Mutations in a nanobody designed against an archaeal Toprim domain protein

The starting design is a 118-residue nanobody that sets all three CDRs and part of its framework against a largely helical surface and the C-terminal tail of a Toprim domain-containing protein from a Candidatus Bathyarchaeota archaeon. Nothing here is measured: all structures and effects on binding are model predictions.

Target: MSLQERLESLMHLLELLAEESDKGLPIIVEGRRDEEALRKLGIRGSVVLSKNFGRSLVDVVDYVQRLGDEAIILVDFDRRGQEWAMNLARNLESAGVTANLQFWREFMHVAGRWVKDVEGIPSFIETLKRKVNRF

Starting nanobody: QVQLQESGGGLVQAGGSLRLSCAASGSTSSIFKMGWYRQAPGKEREFVAAILGRVLPDYADSVKGRFTISRDNAKNTVYLQMNSLKPEDTAVYYCAVKLYGESDYVYWGQGTQVTVSS

The two are predicted to dock like this:
Amino acid sequence: MSLQERLESLMHLLELLAEESDKGLPIIVEGRRDEEALRKLGIRGSVVLSKNFGRSLVDVVDYVQRLGDEAIILVDFDRRGQEWAMNLARNLESAGVTANLQFWREFMHVAGRWVKDVEGIPSFIETLKRKVNRF
Amino acid sequence: QVQLQESGGGLVQAGGSLRLSCAASGSTSSIFKMGWYRQAPGKEREFVAAILGRVLPDYADSVKGRFTISRDNAKNTVYLQMNSLKPEDTAVYYCAVKLYGESDYVYWGQGTQVTVSS
Repeated sequence: MSLQERLESLMHLLELLAEESDKGLPIIVEGRRDEEALRKLGIRGSVVLSKNFGRSLVDVVDYVQRLGDEAIILVDFDRRGQEWAMNLARNLESAGVTANLQFWREFMHVAGRWVKDVEGIPSFIETLKRKVNRF
Repeated sequence: QVQLQESGGGLVQAGGSLRLSCAASGSTSSIFKMGWYRQAPGKEREFVAAILGRVLPDYADSVKGRFTISRDNAKNTVYLQMNSLKPEDTAVYYCAVKLYGESDYVYWGQGTQVTVSS
């Protein structure tokens, strides 16, 4: 995958994510800096912090369950984040909430080699922009 | 097929402002980039500004801080707010659009003249 193809794929994933968020699907990220990154990237729907102070896994699942029957998981891309994603997904499914891991897999495929988390995506886009043709 | 309609060009004194608009119509379901190039007489067309996706701007160094690009996603319209205009900004300004999945193809507008007098 060329740098141009990587930038285009990353931007397309962000467009698709924004469309789902506009439809009302909540996005579960780890911390506030991840949410801030999503806002810089144009995501305007509900974001749930999974590693907020004082919030247990049960609290996160209960809160998400009240929002609807599907949630997008977009946690860290490293090994620890993968373990957390699987644990969160199992608990959401047990509570009747469809755990959508597709965006997480796609972002990890496109960007996971360069960034550890959603917080790093805006900087990575800036790096790609400087290395590719502008139009 | 995408069609582009620019507007907002004109004659303005140095230090003044203009706002360009470009409305995209047709098969606009997946816009990757919208932006502006310009061409002065006897010069090559040069990049001015673009917005990637919904919100991410990019600017040529010569306009950074003076020009602001924005997009109205509902109208598929991109705007270029041009402040502190200089005679060197005099050019025909062209709207450009690239769609996702249409690798390397760029849709161009007809152009709108901007003239900055001293």

Numbering is sequential along each chain, not by an antibody scheme. Binder F32 (CDR1) and Y100 (CDR3) lie on the target helix bearing E8 and M11, while CDR2 extends from target E15 and D22 to K129 and R134. The target's terminal F135 rests among binder K33, Y37, A50, A96 and V106. All mutations are in the nanobody, and each design is compared with the template, the best design so far.

The first design combines R54Y and L56Y in CDR2 and is predicted to impair binding severely. Binder R54 forms salt bridges with target E15 and D22, whereas tyrosine only leans on E15. Y56 keeps leucine's contacts with target M11, L41 and I125 and adds E126 and K129. The lost charge pairing is a plausible cause, although the mutations are not separated here.

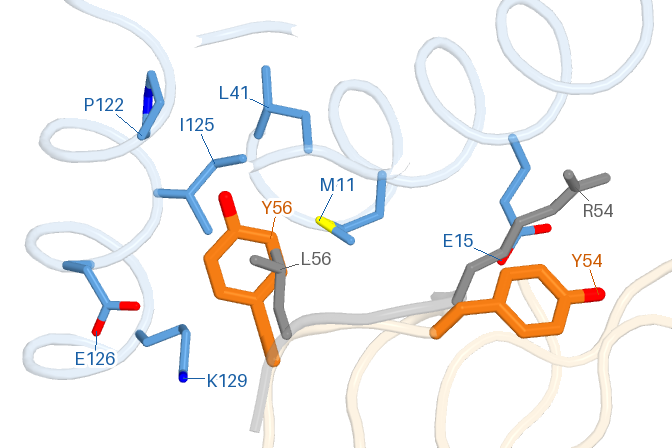
R54Y and L56Y near target M11, E15, I125 and K129, with old side chains in gray, new ones in orange and target residues in blue. The close-ups each come from a single predicted structure, whose polar contacts are dashed; only those that persist from model to model count as bonds in the text.

If S30R and F32V are made in CDR1, binding is likely to be better. Binder S30 has no steady contact, and arginine just grazes target H12. V32 retains phenylalanine's contacts with target E8 and M11 and adds H12. Elsewhere, binder S29 gains a hydrogen bond to target E19 and binder K98 a salt bridge to E8, while binder L56 and Y100 loosen from M11. The smaller valine may let the loops settle differently, but neither mutation can be credited alone. This design becomes the template.

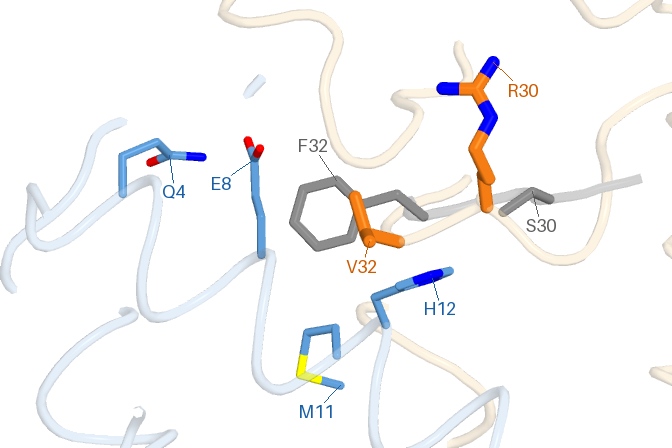
S30R and F32V with target E8, M11 and H12.

Set against this template, R54E with K98N (CDR3) is at a large predicted disadvantage. The template's R54 pairs with target E15 and D22, and its K98 with target E8. The variant gives up both positive charges, introduces an acid facing acids, and has no reliable pose, probably reflecting poor charge complementarity.

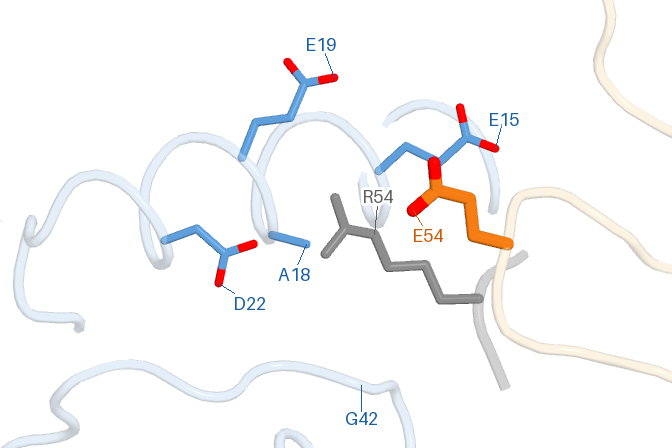
R54E with target E15, A18, E19 and D22.

The computed effect of K33P (CDR1) with Y100R (CDR3) is a large reduction in binding. In the template, K33 lies against target F135 and Y100 covers target E8, S9 and H12. The variant cannot be placed with confidence. Proline may distort the backbone and arginine may replace the ring poorly, but their shares are unknown.

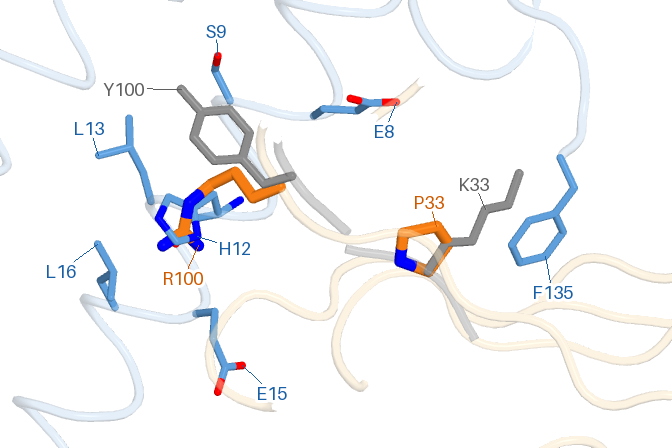
K33P and Y100R, overlaid on the template's pose, with target E8, S9, H12 and F135.

Y59F in CDR2 is best described as neutral for predicted binding. Binder Y59 hydrogen-bonds to target R134 through its backbone, and phenylalanine remains only marginally in touch with that residue. The hydroxyl seems dispensable, and the template is kept.

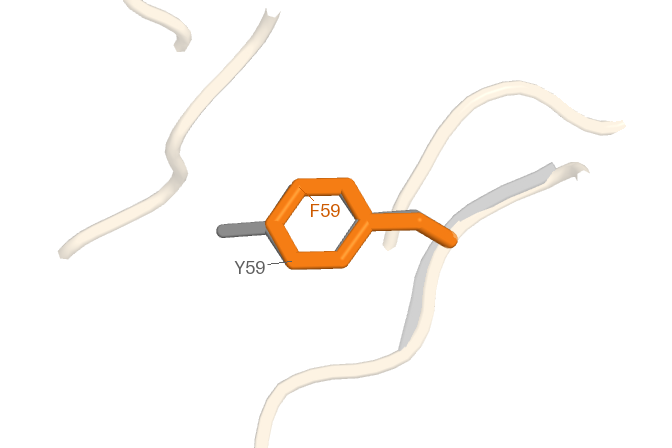
Y59F, with no target residue near enough to be drawn.

Modeled next is L56I with Y100T, which appears to impair binding greatly. The template's L56 only brushes target M11, K40, L41 and I125, whereas Y100 sits firmly on the helix. No dependable pose remains. Losing the ring is a reasonable suspect, though branching at position 56 may contribute.

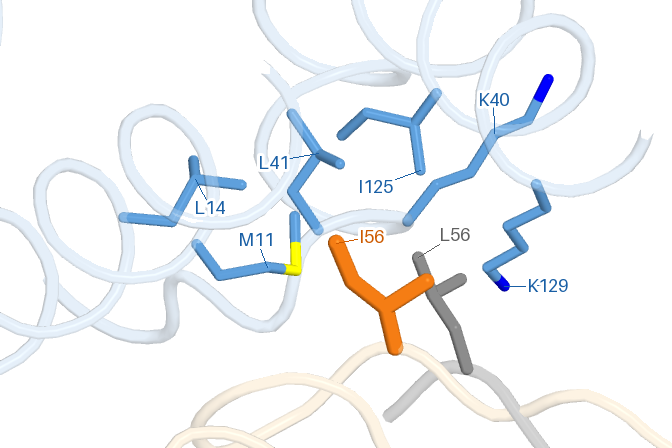
L56I with target M11, K40, L41 and I125.

With S103T in CDR3, binding is likely to be comparable. Serine scarcely reaches target E8, while threonine contacts target Q4, E5 and E8 and hydrogen-bonds to E8. These additional contacts bring no evident gain, and serine stays.

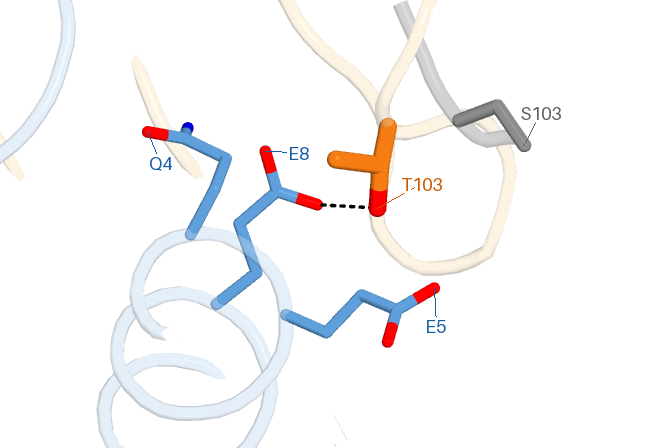
S103T with target Q4, E5 and E8.

Between Y100N and the template, the prediction strongly favors the template. Tyrosine spans target E8, S9 and H12, and with asparagine the complex has no well-defined arrangement. This single mutation suggests that the broad aromatic side chain matters, consistent with the designs containing arginine or threonine here.

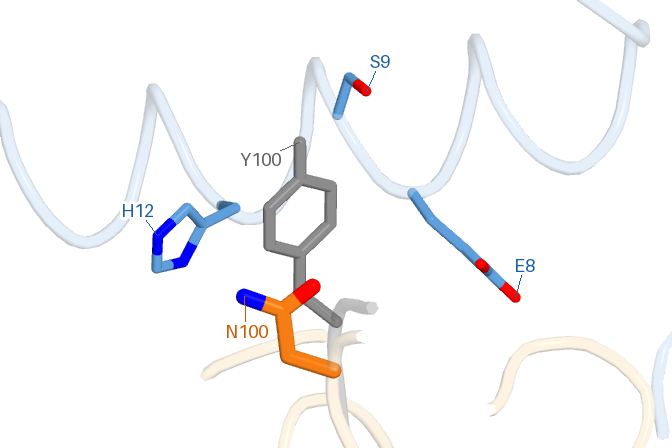
Y100N with target E8, S9 and H12.

The effect of R30G in CDR1 is a predicted reduction in binding. Both residues make only glancing contact with target H12, but binder S29 loses its hydrogen bond to target E19, and binder V32 its contact with E8. Arginine may act indirectly, through loop shape or attraction to the acidic helix.

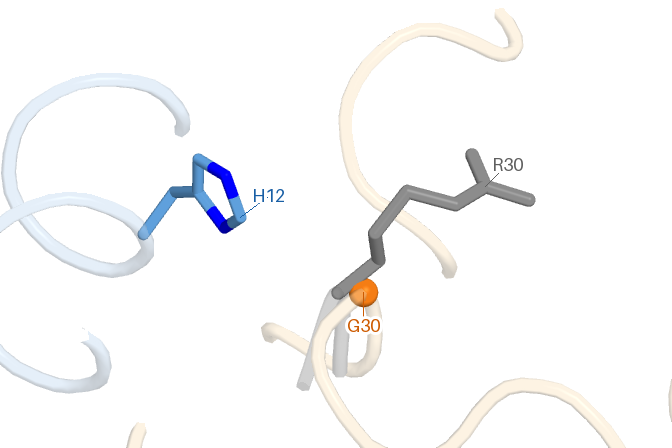
R30G with target H12.

V55I in CDR2 counts as a large loss in modeled binding. Valine rests on target L41 and G42, whereas isoleucine keeps only L41, and binder L52 leaves target K129. A new salt bridge from binder R71 to target E15 and a hydrogen bond from binder Y100 to target S9 do not compensate. The extra carbon may shift CDR2 in a tight spot.

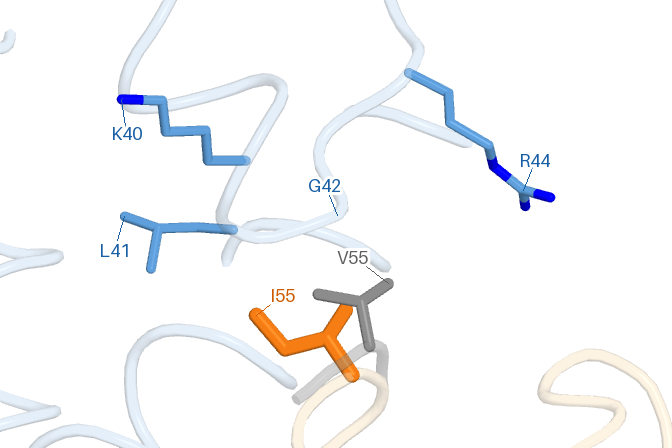
V55I with target K40, L41, G42 and R44.

The next model carries D58Y (CDR2) and L99V (CDR3), and binding appears greatly weakened. In the template, D58 forms a salt bridge with target R134, and L99 lightly touches target E8. The variant has no trustworthy pose, so a poorly accommodated tyrosine cannot be distinguished from an altered CDR3.

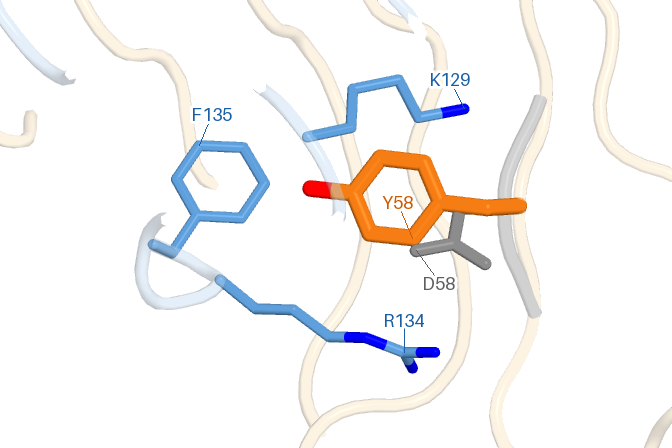
D58Y, overlaid on the template's pose, with target K129, R134 and F135.

If G101D is made in CDR3, binding is likely to be much poorer. Glycine sits at the edge of target E8, and the aspartate variant finds no convincing placement. Charge repulsion is possible, as is a loop conformation that requires glycine.

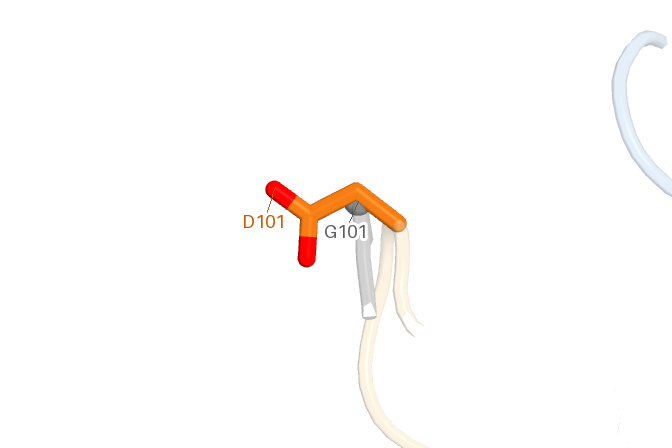
G101D, with no target residue close enough to be shown.

Comparing G101Y with the template gives the template a large predicted advantage. Glycine's faint contact with target E8 again gives way to an uncertain pose. Since tyrosine is uncharged, a need for glycine's small size or backbone freedom better explains both results.

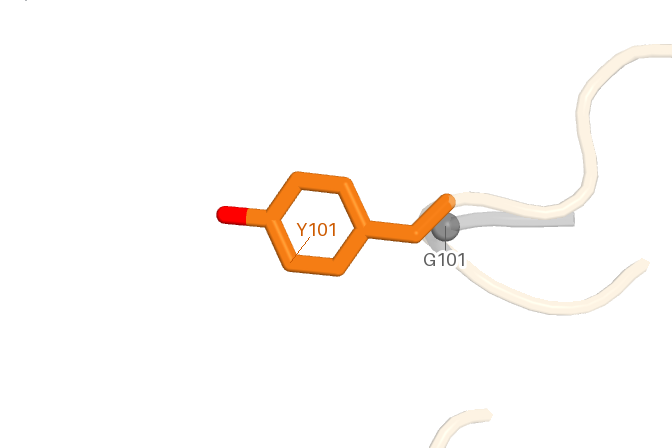
G101Y, drawn without target residues because none lies close enough.

For K33A with K98E, the modeled effect is reduced binding. Both positions still touch target F135, and binder Y37 gains a hydrogen bond to its backbone. However, the K98 salt bridge to target E8 becomes a close approach of like charges. This probably contributes, although K33A is not tested alone.

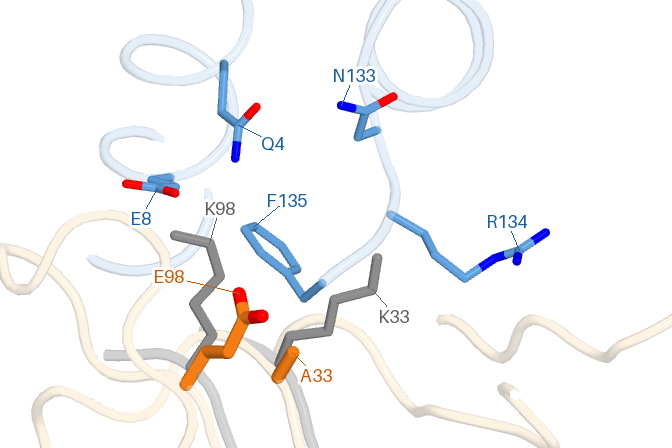
K33A and K98E with target E8, R134 and F135.

V32F with S103D amounts to a large setback for predicted binding. The restored phenylalanine contacts target L7, E8 and M11 but gives up H12, and aspartate loses serine's slight contact with target E8. Despite some new contacts elsewhere, the binder's S29 hydrogen bond to target E19 and R54 salt bridge to target E15 disappear. Bulk at position 32 and an added acid near E8 are both plausible causes.

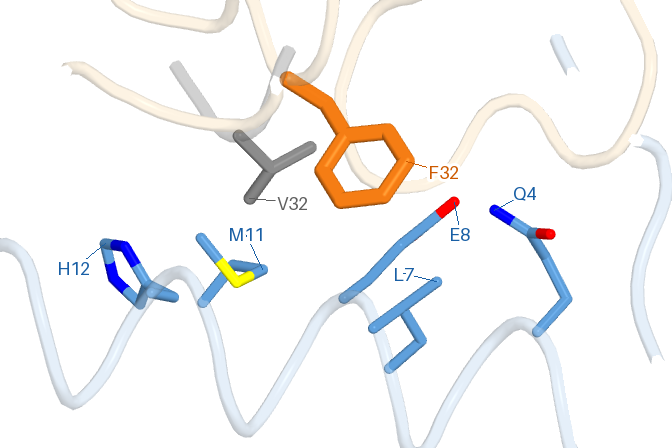
V32F with target L7, E8, M11 and H12.

Modeled alone, D58E in CDR2 appears to enhance binding. Aspartate forms a salt bridge with target R134, yet the longer glutamate has no steady target contact. The contacts do not explain the gain. This design becomes the template.

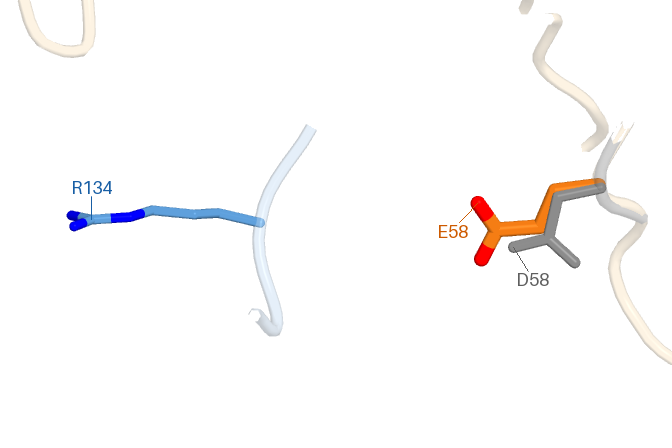
D58E with target R134.

If L56Y is made on this template, binding is likely to be better. Leucine's loose contacts give way to a ring seated on target M11, I125 and K129, which may fill this partly hydrophobic surface more fully. Binder Y100 gains a hydrogen bond to target S9, while binder V55 loses target G42. The mutation is carried forward. Its success points to R54Y as the liability in the first design, although the templates differ.

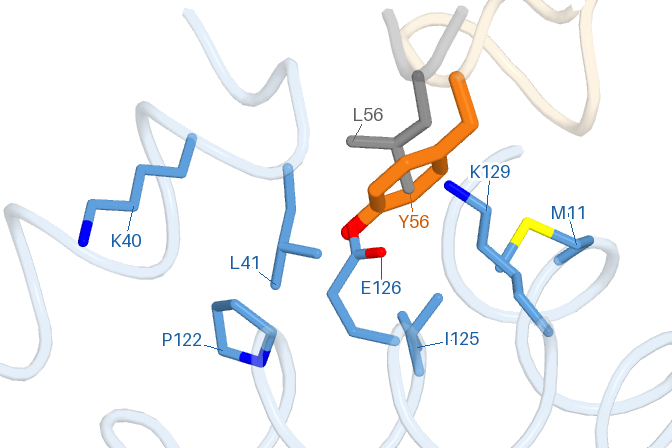
L56Y with target M11, I125 and K129.

The best design overall carries S30R, F32V, L56Y and D58E. It has a confidently modeled interface and is predicted to bind far better than the starting design.

Final nanobody: QVQLQESGGGLVQAGGSLRLSCAASGSTSRIVKMGWYRQAPGKEREFVAAILGRVYPEYADSVKGRFTISRDNAKNTVYLQMNSLKPEDTAVYYCAVKLYGESDYVYWGQGTQVTVSS

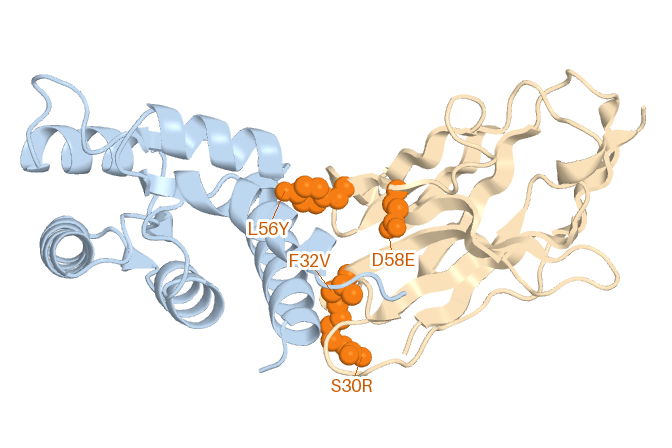
The final complex, with the target in pale blue, the nanobody in pale orange and side chains that differ from the start as orange spheres.

The predictions favor a binder that meets this target's acidic helix with positive charges: R54 toward target E15 and D22, framework R71 toward E15, and K98 toward E8. They favor tyrosine at binder position 100 over target E8, S9 and H12, and at 56 over target M11, I125 and K129, supported by the nonpolar binder L52. Target F135 is held by binder K33, Y37, A50, A96, K98 and V106. Compact side chains are preferred nearby, namely valine at 55, glycine at 101 and probably valine at 32. Arginine is favored over glycine at 30 and glutamate over aspartate at 58, despite little direct contact, while 59 and 103 tolerate conservative changes. The predictions argue against removing the basic residues, adding acids near the acidic helix, replacing Y100 or enlarging positions 55 and 101.